Mutating a nanobody against a plant PALP domain

A protein surface that mixes charged side chains with hydrocarbon poses a chemical problem: a binder has to cover the greasy parts while compensating every polar group it takes away from water. The site studied here was such a surface, formed by helices, strands and loops of a tryptophan synthase beta chain-like PALP domain-containing protein from flowering plants (Mesangiospermae). All structures and binding outcomes described here were computed, and none was measured in an assay.

Target sequence: QLSGNKVRKLEFLLSDAVAQGADCVITVGGIQSNHCRATAVAAKYLNLDCYLILRTSKLLVDQDPGLVGNLLVERLLGAHIDLVSKEEYGKIGSVALADLLKKRLLEEGRKPYVIPVGGSNSLGTWGIY

Starting nanobody (VHH): DVQLVESGGGLVQPGGSLRLSCAASGDTFHIQSMGWYRQAPGKQRELVATISLYGFLEYADSVKGRFTISRDNAKNTVYLQMNSLRPEDTAVYYCNAKSLHVRRGLEDYWGQGTLVTVSS

Backbone model:
Amino acid sequence: QLSGNKVRKLEFLLSDAVAQGADCVITVGGIQSNHCRATAVAAKYLNLDCYLILRTSKLLVDQDPGLVGNLLVERLLGAHIDLVSKEEYGKIGSVALADLLKKRLLEEGRKPYVIPVGGSNSLGTWGIY
Amino acid sequence: DVQLVESGGGLVQPGGSLRLSCAASGDTFHIQSMGWYRQAPGKQRELVATISLYGFLEYADSVKGRFTISRDNAKNTVYLQMNSLRPEDTAVYYCNAKSLHVRRGLEDYWGQGTLVTVSS
């Protein structure tokens, strides 16, 4: 059930990203998030660059994240990775982290679309912002 | 490539203050963190302070309460305010940036260093 809800949300959001003319997508998750891997795979199919904000431990945040599990898939697909510590993630939150990256990409002339994780209920069923 | 240019080093008496600056230029989009390290003659380079892309700070125990790191994201510049300086703070101070590249992975970039001398 949770997997089914995640799949439907991702399909809807990626279709919306394409319809809005996005050239890249942003999402947030843990360093081995299946959601982040699925987003990177789907973005590649749709010819969208993928930007991932991945939370990890404080000891690992300043180290090469390696090529283990979902990271192997994401890095082979050419996804861009920002690492954050679990403390930073907890203090800032996924919405604000994604917004900061969105602003950086807008300054670079990109057209980013944010895909939220865990779904905010502020916009009901869509959870986009 | 990222280029780092330090400034602000010099000679100061014990108890004095200095402010170091480090400006980053080039391919700065992938910078994950910036910080300051120092190396005294005959010693290993050691961490002084770091600041993450999102503002999270870390300090060496020896400088806590005396040194403050800060960052101006619009200028890609990091600062180190050094107060209550001691002779044991004498070292070459190096700016560091860590970038996580899509293909090359994590890379460290270093400035040329700026000398801080604390002496009577």

Residues are numbered sequentially along each chain, not by an antibody scheme. The nanobody contacted the target with all three of its binding loops, CDR1, CDR2 and CDR3. Each variant was made from, and compared with, the best design up to that point, called the template.

The first mutation was Lys98 to Val in CDR3, where the lysine only grazed the target's Asp62. Computed binding went down. Valine made no lasting contact, and although CDR2 picked up some packing, CDR1 lost its hydrogen bonds to the target's Arg104 and Asp82. The lysine may have supplied a useful charge near Asp62 or helped to position the loops.

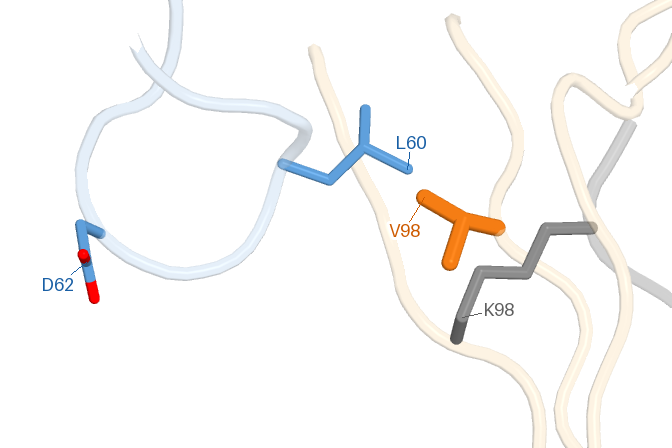
Lys98 to Val beside the target's Leu60 and Asp62, with the old side chain in gray, the new one in orange and target residues in blue. Each close-up shows one of several predicted models, with close polar atoms joined by dashes; the discussion ignores those that don't recur across predictions.

The nanobody's Leu100, which lay in CDR3 against the target's Pro65, Ile81 and Leu83, was changed to Phe. Predicted binding stayed about level, and leucine was retained. The ring kept those partners and also reached the target's Arg75, so this hydrophobic patch apparently had room for a larger group without rewarding it.

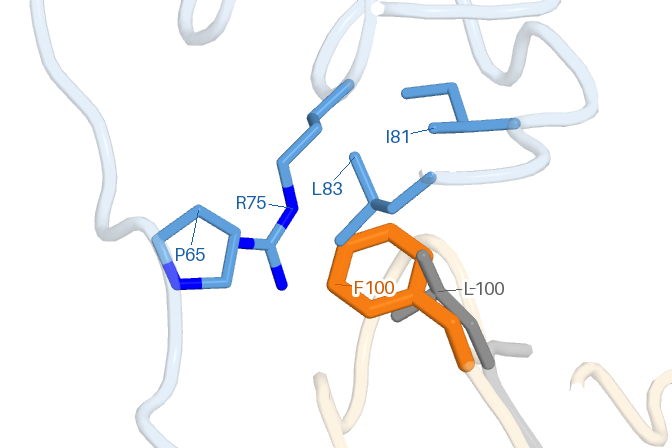
Leu100 to Phe, with the target's Pro65, Arg75, Ile81 and Leu83.

In CDR1, Gln32 was mutated to Glu. The glutamine had rested on the target's Asp82 and hydrogen-bonded to both that residue and the backbone of Leu83. The variant was expected to be a much weaker binder. No reliable bound arrangement emerged. Glutamate has nearly the same shape, but it cannot donate hydrogen bonds as the amide does, and its charge would probably be repelled by Asp82.

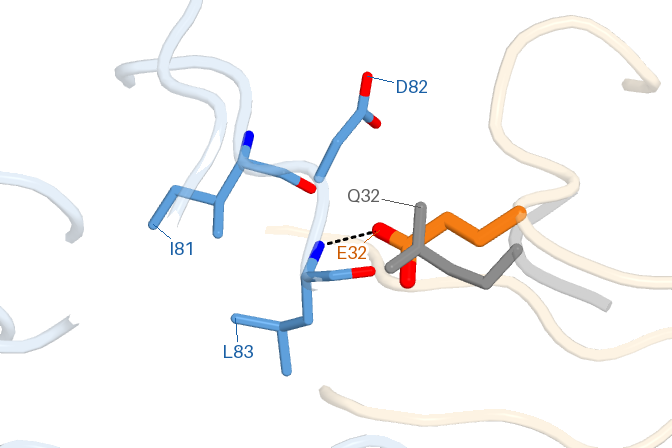
Gln32 to Glu, with the target's Ile81, Asp82 and Leu83.

Ser52 to Thr altered a CDR2 residue that hydrogen-bonded to the target's Glu88. Computed binding hardly moved, so serine stayed. Threonine preserved the bond and added packing against Glu88, which suggested that the shared hydroxyl did the useful work.

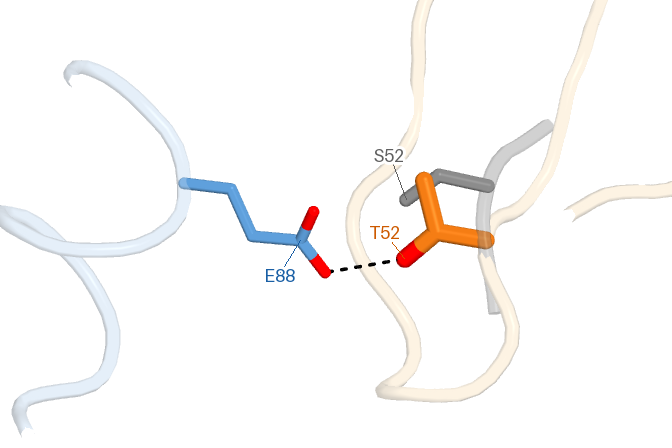
Ser52 to Thr, with the target's Glu88.

Leu106 to Tyr came next. This CDR3 leucine lay along Gln63 and Asp64 in a target loop, and its backbone hydrogen-bonded to Asp64. The mutation was predicted to improve binding, and the variant became the template. Tyrosine covered the same residues and hydrogen-bonded to the backbone of the target's Asp62, although the bond to Asp64 was lost, as was the one between the nanobody's Gln32 and the target's Asp82. A broad, flat ring probably fitted this stretch better than a branched chain.

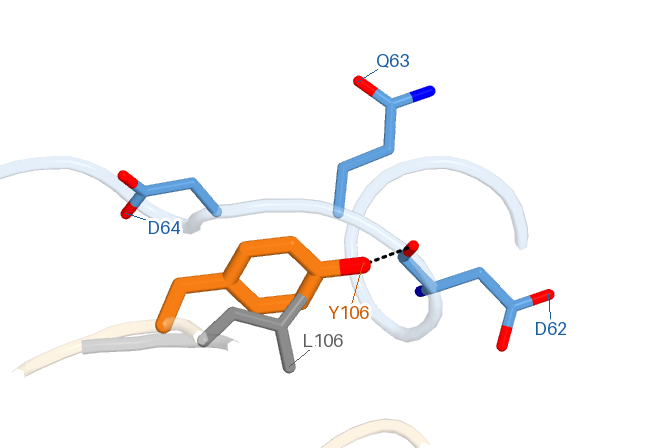
Leu106 to Tyr, with the target's Asp62, Gln63 and Asp64.

On the Tyr106 template, the nanobody's Leu100, still against the target's Pro65, Ile81 and Leu83, was shortened to Val. Computed binding fell. Valine only brushed Arg75 and Ile81 on the target. Since leucine and phenylalanine had performed alike, the position seemed to need enough length to reach across the hydrophobic patch.

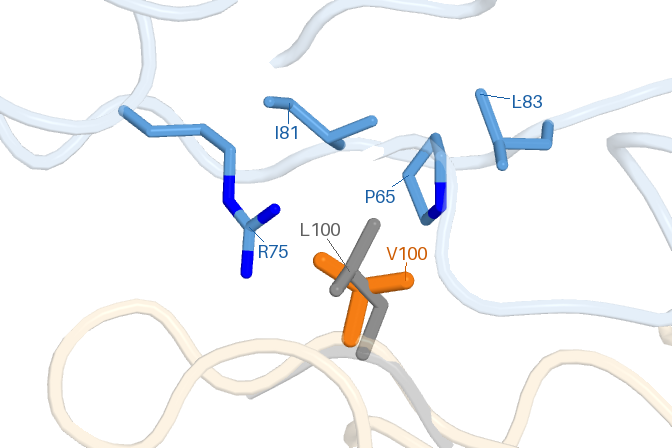
Leu100 to Val, with the target's Pro65, Arg75, Ile81 and Leu83.

Lys98, which in this template leaned on the target's Asp62, was replaced by Arg. This was predicted to impair binding severely. Arginine hydrogen-bonded to the backbone of Asp62, and the nanobody's Tyr106 gained contact with the target's Val61, neither of which explained the drop. Positive charge alone was evidently insufficient, and the bulkier guanidinium group may have been hard to accommodate.

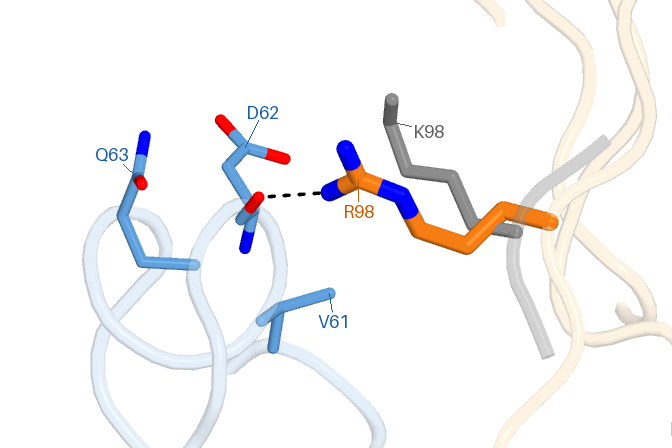
Lys98 to Arg, with the target's Val61, Asp62 and Gln63.

Tyr106 to Phe removed the hydroxyl from the residue that covered the target's Gln63 and Asp64 and bonded to the backbone of Asp62. The variant was expected to bind about as well as the template, which kept its tyrosine. Phenylalanine lay against Asp62, Gln63 and Asp64 without that bond, while the nanobody's Gln32 recovered its bond to the target's Asp82. The ring therefore appeared to matter more than the hydroxyl.

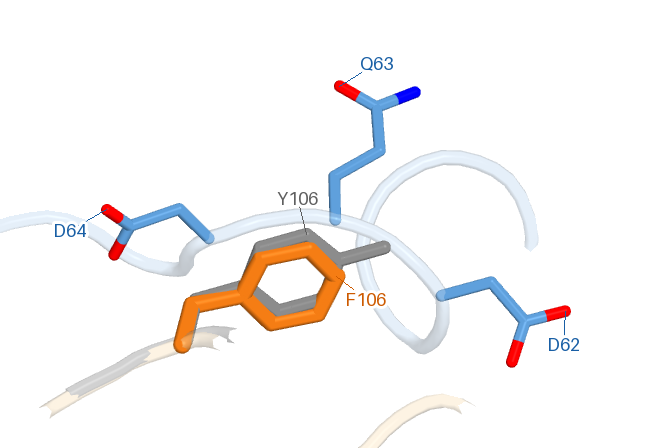
Tyr106 to Phe, with the target's Asp62, Gln63 and Asp64.

Gln32, now touching the target's Asp82 and bonded to the backbone of Leu83, was changed to Val. Computed binding dropped steeply, and the complex could not be modelled with confidence. Valine is uncharged, so repulsion could not account for both results at this position. What valine and glutamate had in common was the loss of the amide, which was probably needed to pair with this target strand.

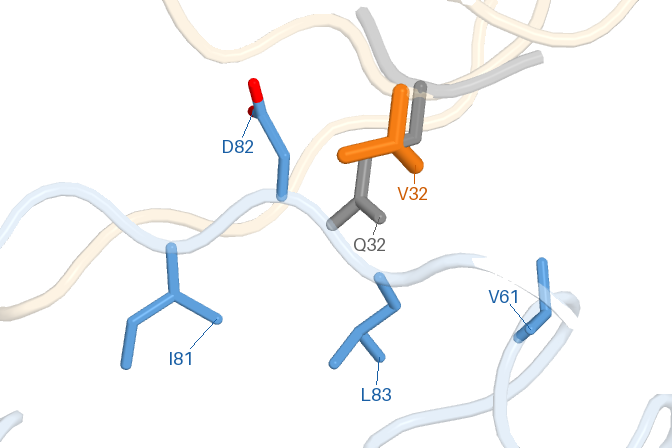
Gln32 to Val, with the target's Val61, Ile81, Asp82 and Leu83.

Tyr106 to Ser put a small polar residue where the tyrosine had spanned the target's Asp62 to Asp64. The result was expected to be a weaker binder. Serine touched only Asp64. A hydroxyl on a short side chain could not stand in for the ring, supporting the view that this loop favored broad coverage.

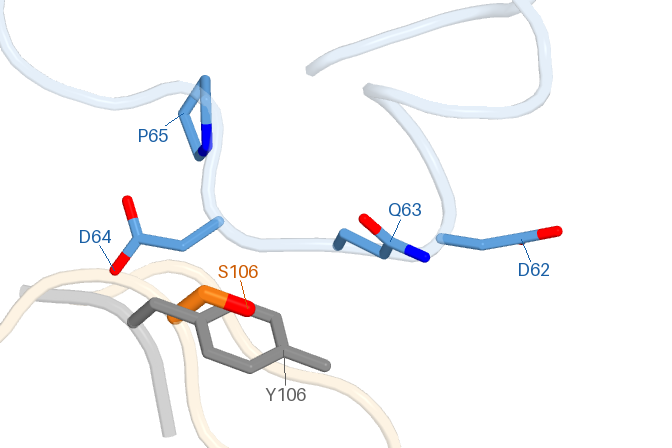
Tyr106 to Ser, with the target's Asp62, Gln63, Asp64 and Pro65.

Tyr54 in CDR2 was mutated to Glu. The tyrosine had nestled among the target's Ile53, Val84, Leu97 and Leu100, while touching and hydrogen-bonding to Asp82. Predicted binding was far weaker. The variant had no dependable placement on the target. Beyond the loss of the ring, a carboxylate would likely be costly to bury among hydrophobic side chains and next to another acid.

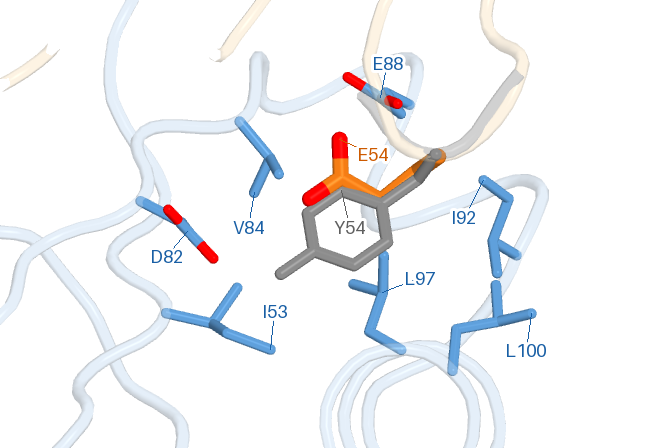
Tyr54 to Glu, laid onto the template's pose, with the target's Ile53, Asp82, Val84, Glu88, Ile92, Leu97 and Leu100.

Nearby in CDR2, Phe56 lay over Glu87, Glu88 and Lys91 on a target helix and was exchanged for His. Computed binding was essentially unchanged, and the mutation was not adopted. Histidine packed only against Glu88, but the backbone at nanobody positions 55 and 56 bonded to that glutamate, and Tyr54 bonded to the target's Arg104. These polar gains may have offset the smaller ring's reduced coverage.

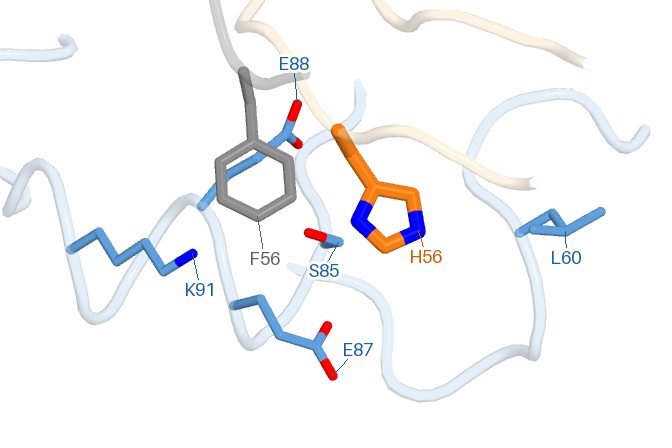
Phe56 to His, with the target's Leu60, Ser85, Glu87, Glu88 and Lys91.

Gly105 to Ile introduced a branched side chain at a CDR3 position that had made only glancing contact with the target's Arg75. It was predicted to impair binding. Isoleucine reached the target's Asp64 and Leu67, while the nanobody's Phe29 lost contact with the target's Leu105. Glycine permits backbone shapes that isoleucine resists, so the added packing may have come at the cost of loop strain.

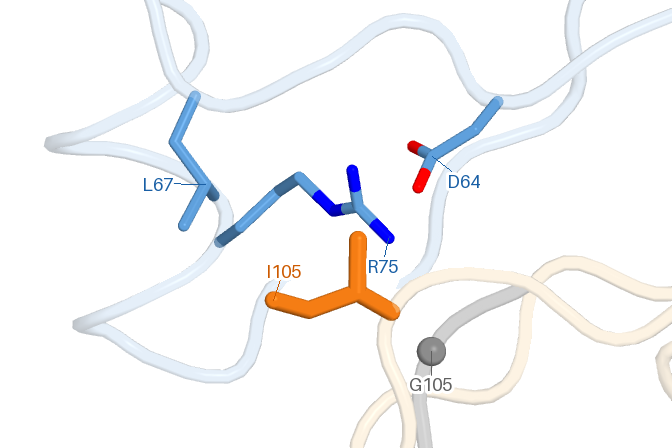
Gly105 to Ile, with the target's Asp64, Leu67 and Arg75.

Another variant carried Tyr54 to Pro, at the residue that filled the target's hydrophobic cluster around Val84 and bonded to Asp82. Computed binding went down sharply, leaving no trustworthy model of the complex. Like glutamate, proline lacks both the aromatic ring and the hydroxyl, the likeliest common cause. It may also have distorted the CDR2 backbone.

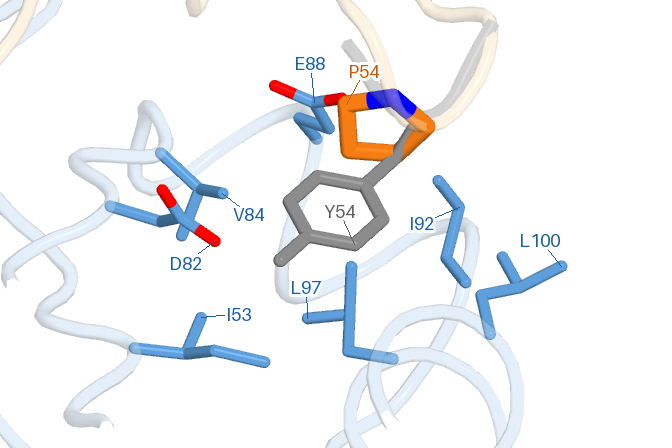
Tyr54 to Pro, laid onto the template's pose, with the target's Ile53, Asp82, Val84, Glu88, Ile92, Leu97 and Leu100.

Lys98, in contact with the target's Asp62, was then changed to Tyr. The variant was expected to be a far weaker binder. Tyrosine spread over the target's Val61, Asp62 and Gln63 and bonded to the backbone of Gln63, while the nanobody's Tyr54 lost its packing on the target's Asp82. The extra contact gave no warning of the result. With valine and arginine also disfavored, lysine's combination of a slender, flexible chain and a charge seemed to suit this spot.

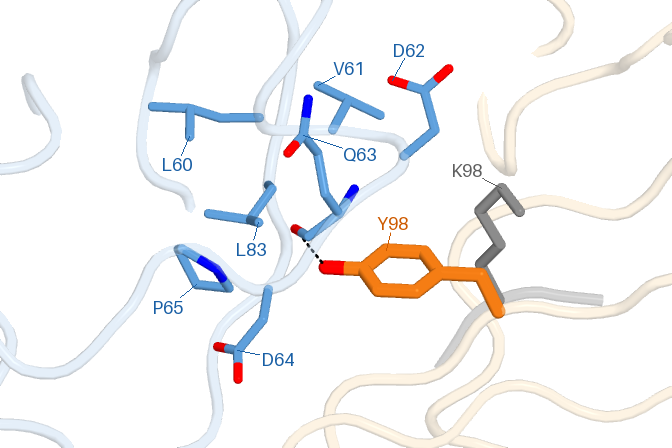
Lys98 to Tyr, with the target's Leu60 through Pro65 and Leu83.

Phe56 to Tyr added a hydroxyl to the ring lying over the target's Glu87, Glu88 and Lys91. Computed binding went up, and this variant took over as the template. The ring kept the same partners with no new hydrogen bond, and the nanobody's Tyr54 gained the target's Leu101. That contact had also appeared without benefit in the Thr52 variant, so the cause was uncertain. Tyrosine may have suited the charged helix by adding polarity while keeping the coverage that histidine lost.

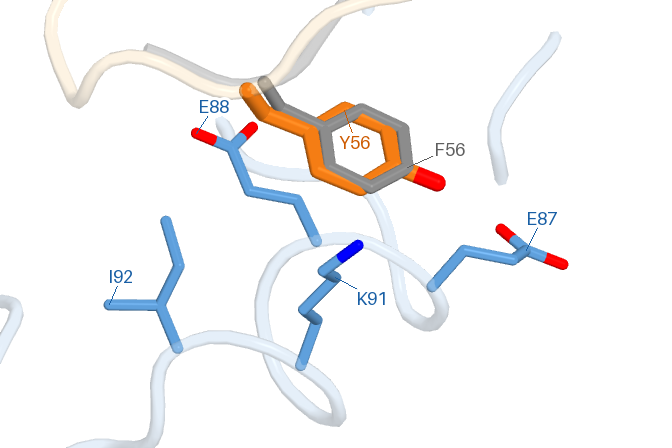
Phe56 to Tyr, with the target's Glu87, Glu88, Lys91 and Ile92.

With Tyr106 and Tyr56 in place, Leu53 in CDR2, which rested against the target's Arg104, was mutated to Val. This was predicted to improve binding, and the mutation was kept. Valine still touched Arg104, and in CDR1 both Phe29 and His30 gained contact with the target's His80. The smaller side chain may have let the neighboring loop settle closer.

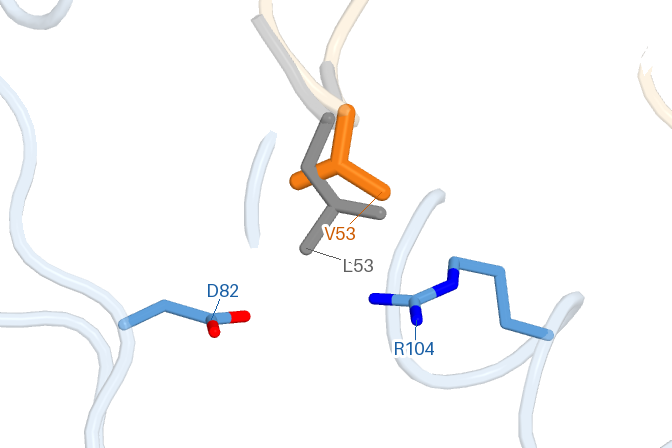
Leu53 to Val, with the target's Asp82 and Arg104.

That variant, carrying Leu106 to Tyr, Phe56 to Tyr and Leu53 to Val, was the best design overall. Its interface was modelled with confidence, and it was expected to be a much stronger binder than the starting nanobody.

Final sequence: DVQLVESGGGLVQPGGSLRLSCAASGDTFHIQSMGWYRQAPGKQRELVATISVYGYLEYADSVKGRFTISRDNAKNTVYLQMNSLRPEDTAVYYCNAKSLHVRRGYEDYWGQGTLVTVSS

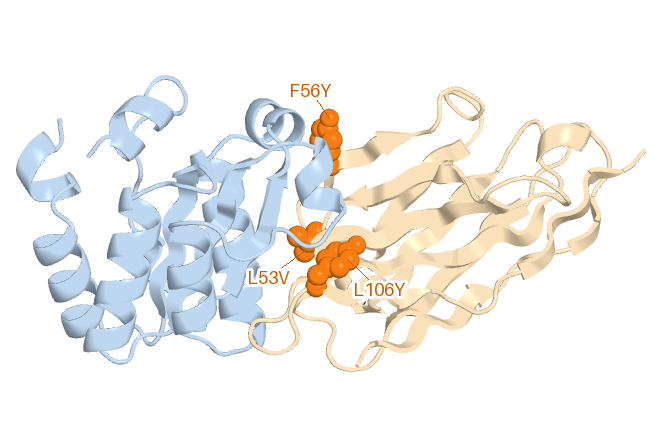
The whole final complex, with the target in pale blue, the nanobody in pale orange and the side chains that differ from the start as orange spheres.

The predictions favored a binder anchored around the target's Asp82, with the amide of Gln32 bonded to the Leu83 backbone and Tyr54 reaching Asp82 from within the neighboring hydrophobic cluster. Around this core, they favored an aromatic ring at nanobody position 106 along the target's Asp62 to Asp64, and leucine or phenylalanine at position 100 on the Pro65, Ile81 and Leu83 patch. In CDR2, they preferred tyrosine at 56 over the charged helix and compact valine at 53 against the target's Arg104, and accepted either serine or threonine at 52 for the bond to Glu88. The nanobody's Phe29, His30, Glu58 and Val102 also made contacts, including a salt bridge from Glu58 to the target's Lys58, but were never varied.

The predictions argued against acidic residues facing the target's Asp82, against giving up the amide at nanobody position 32 or the tyrosine at 54, and against short side chains at 100 or 106. They also favored leaving the nanobody's Lys98 and Gly105 alone, since bulkier replacements there added contacts yet lowered computed binding.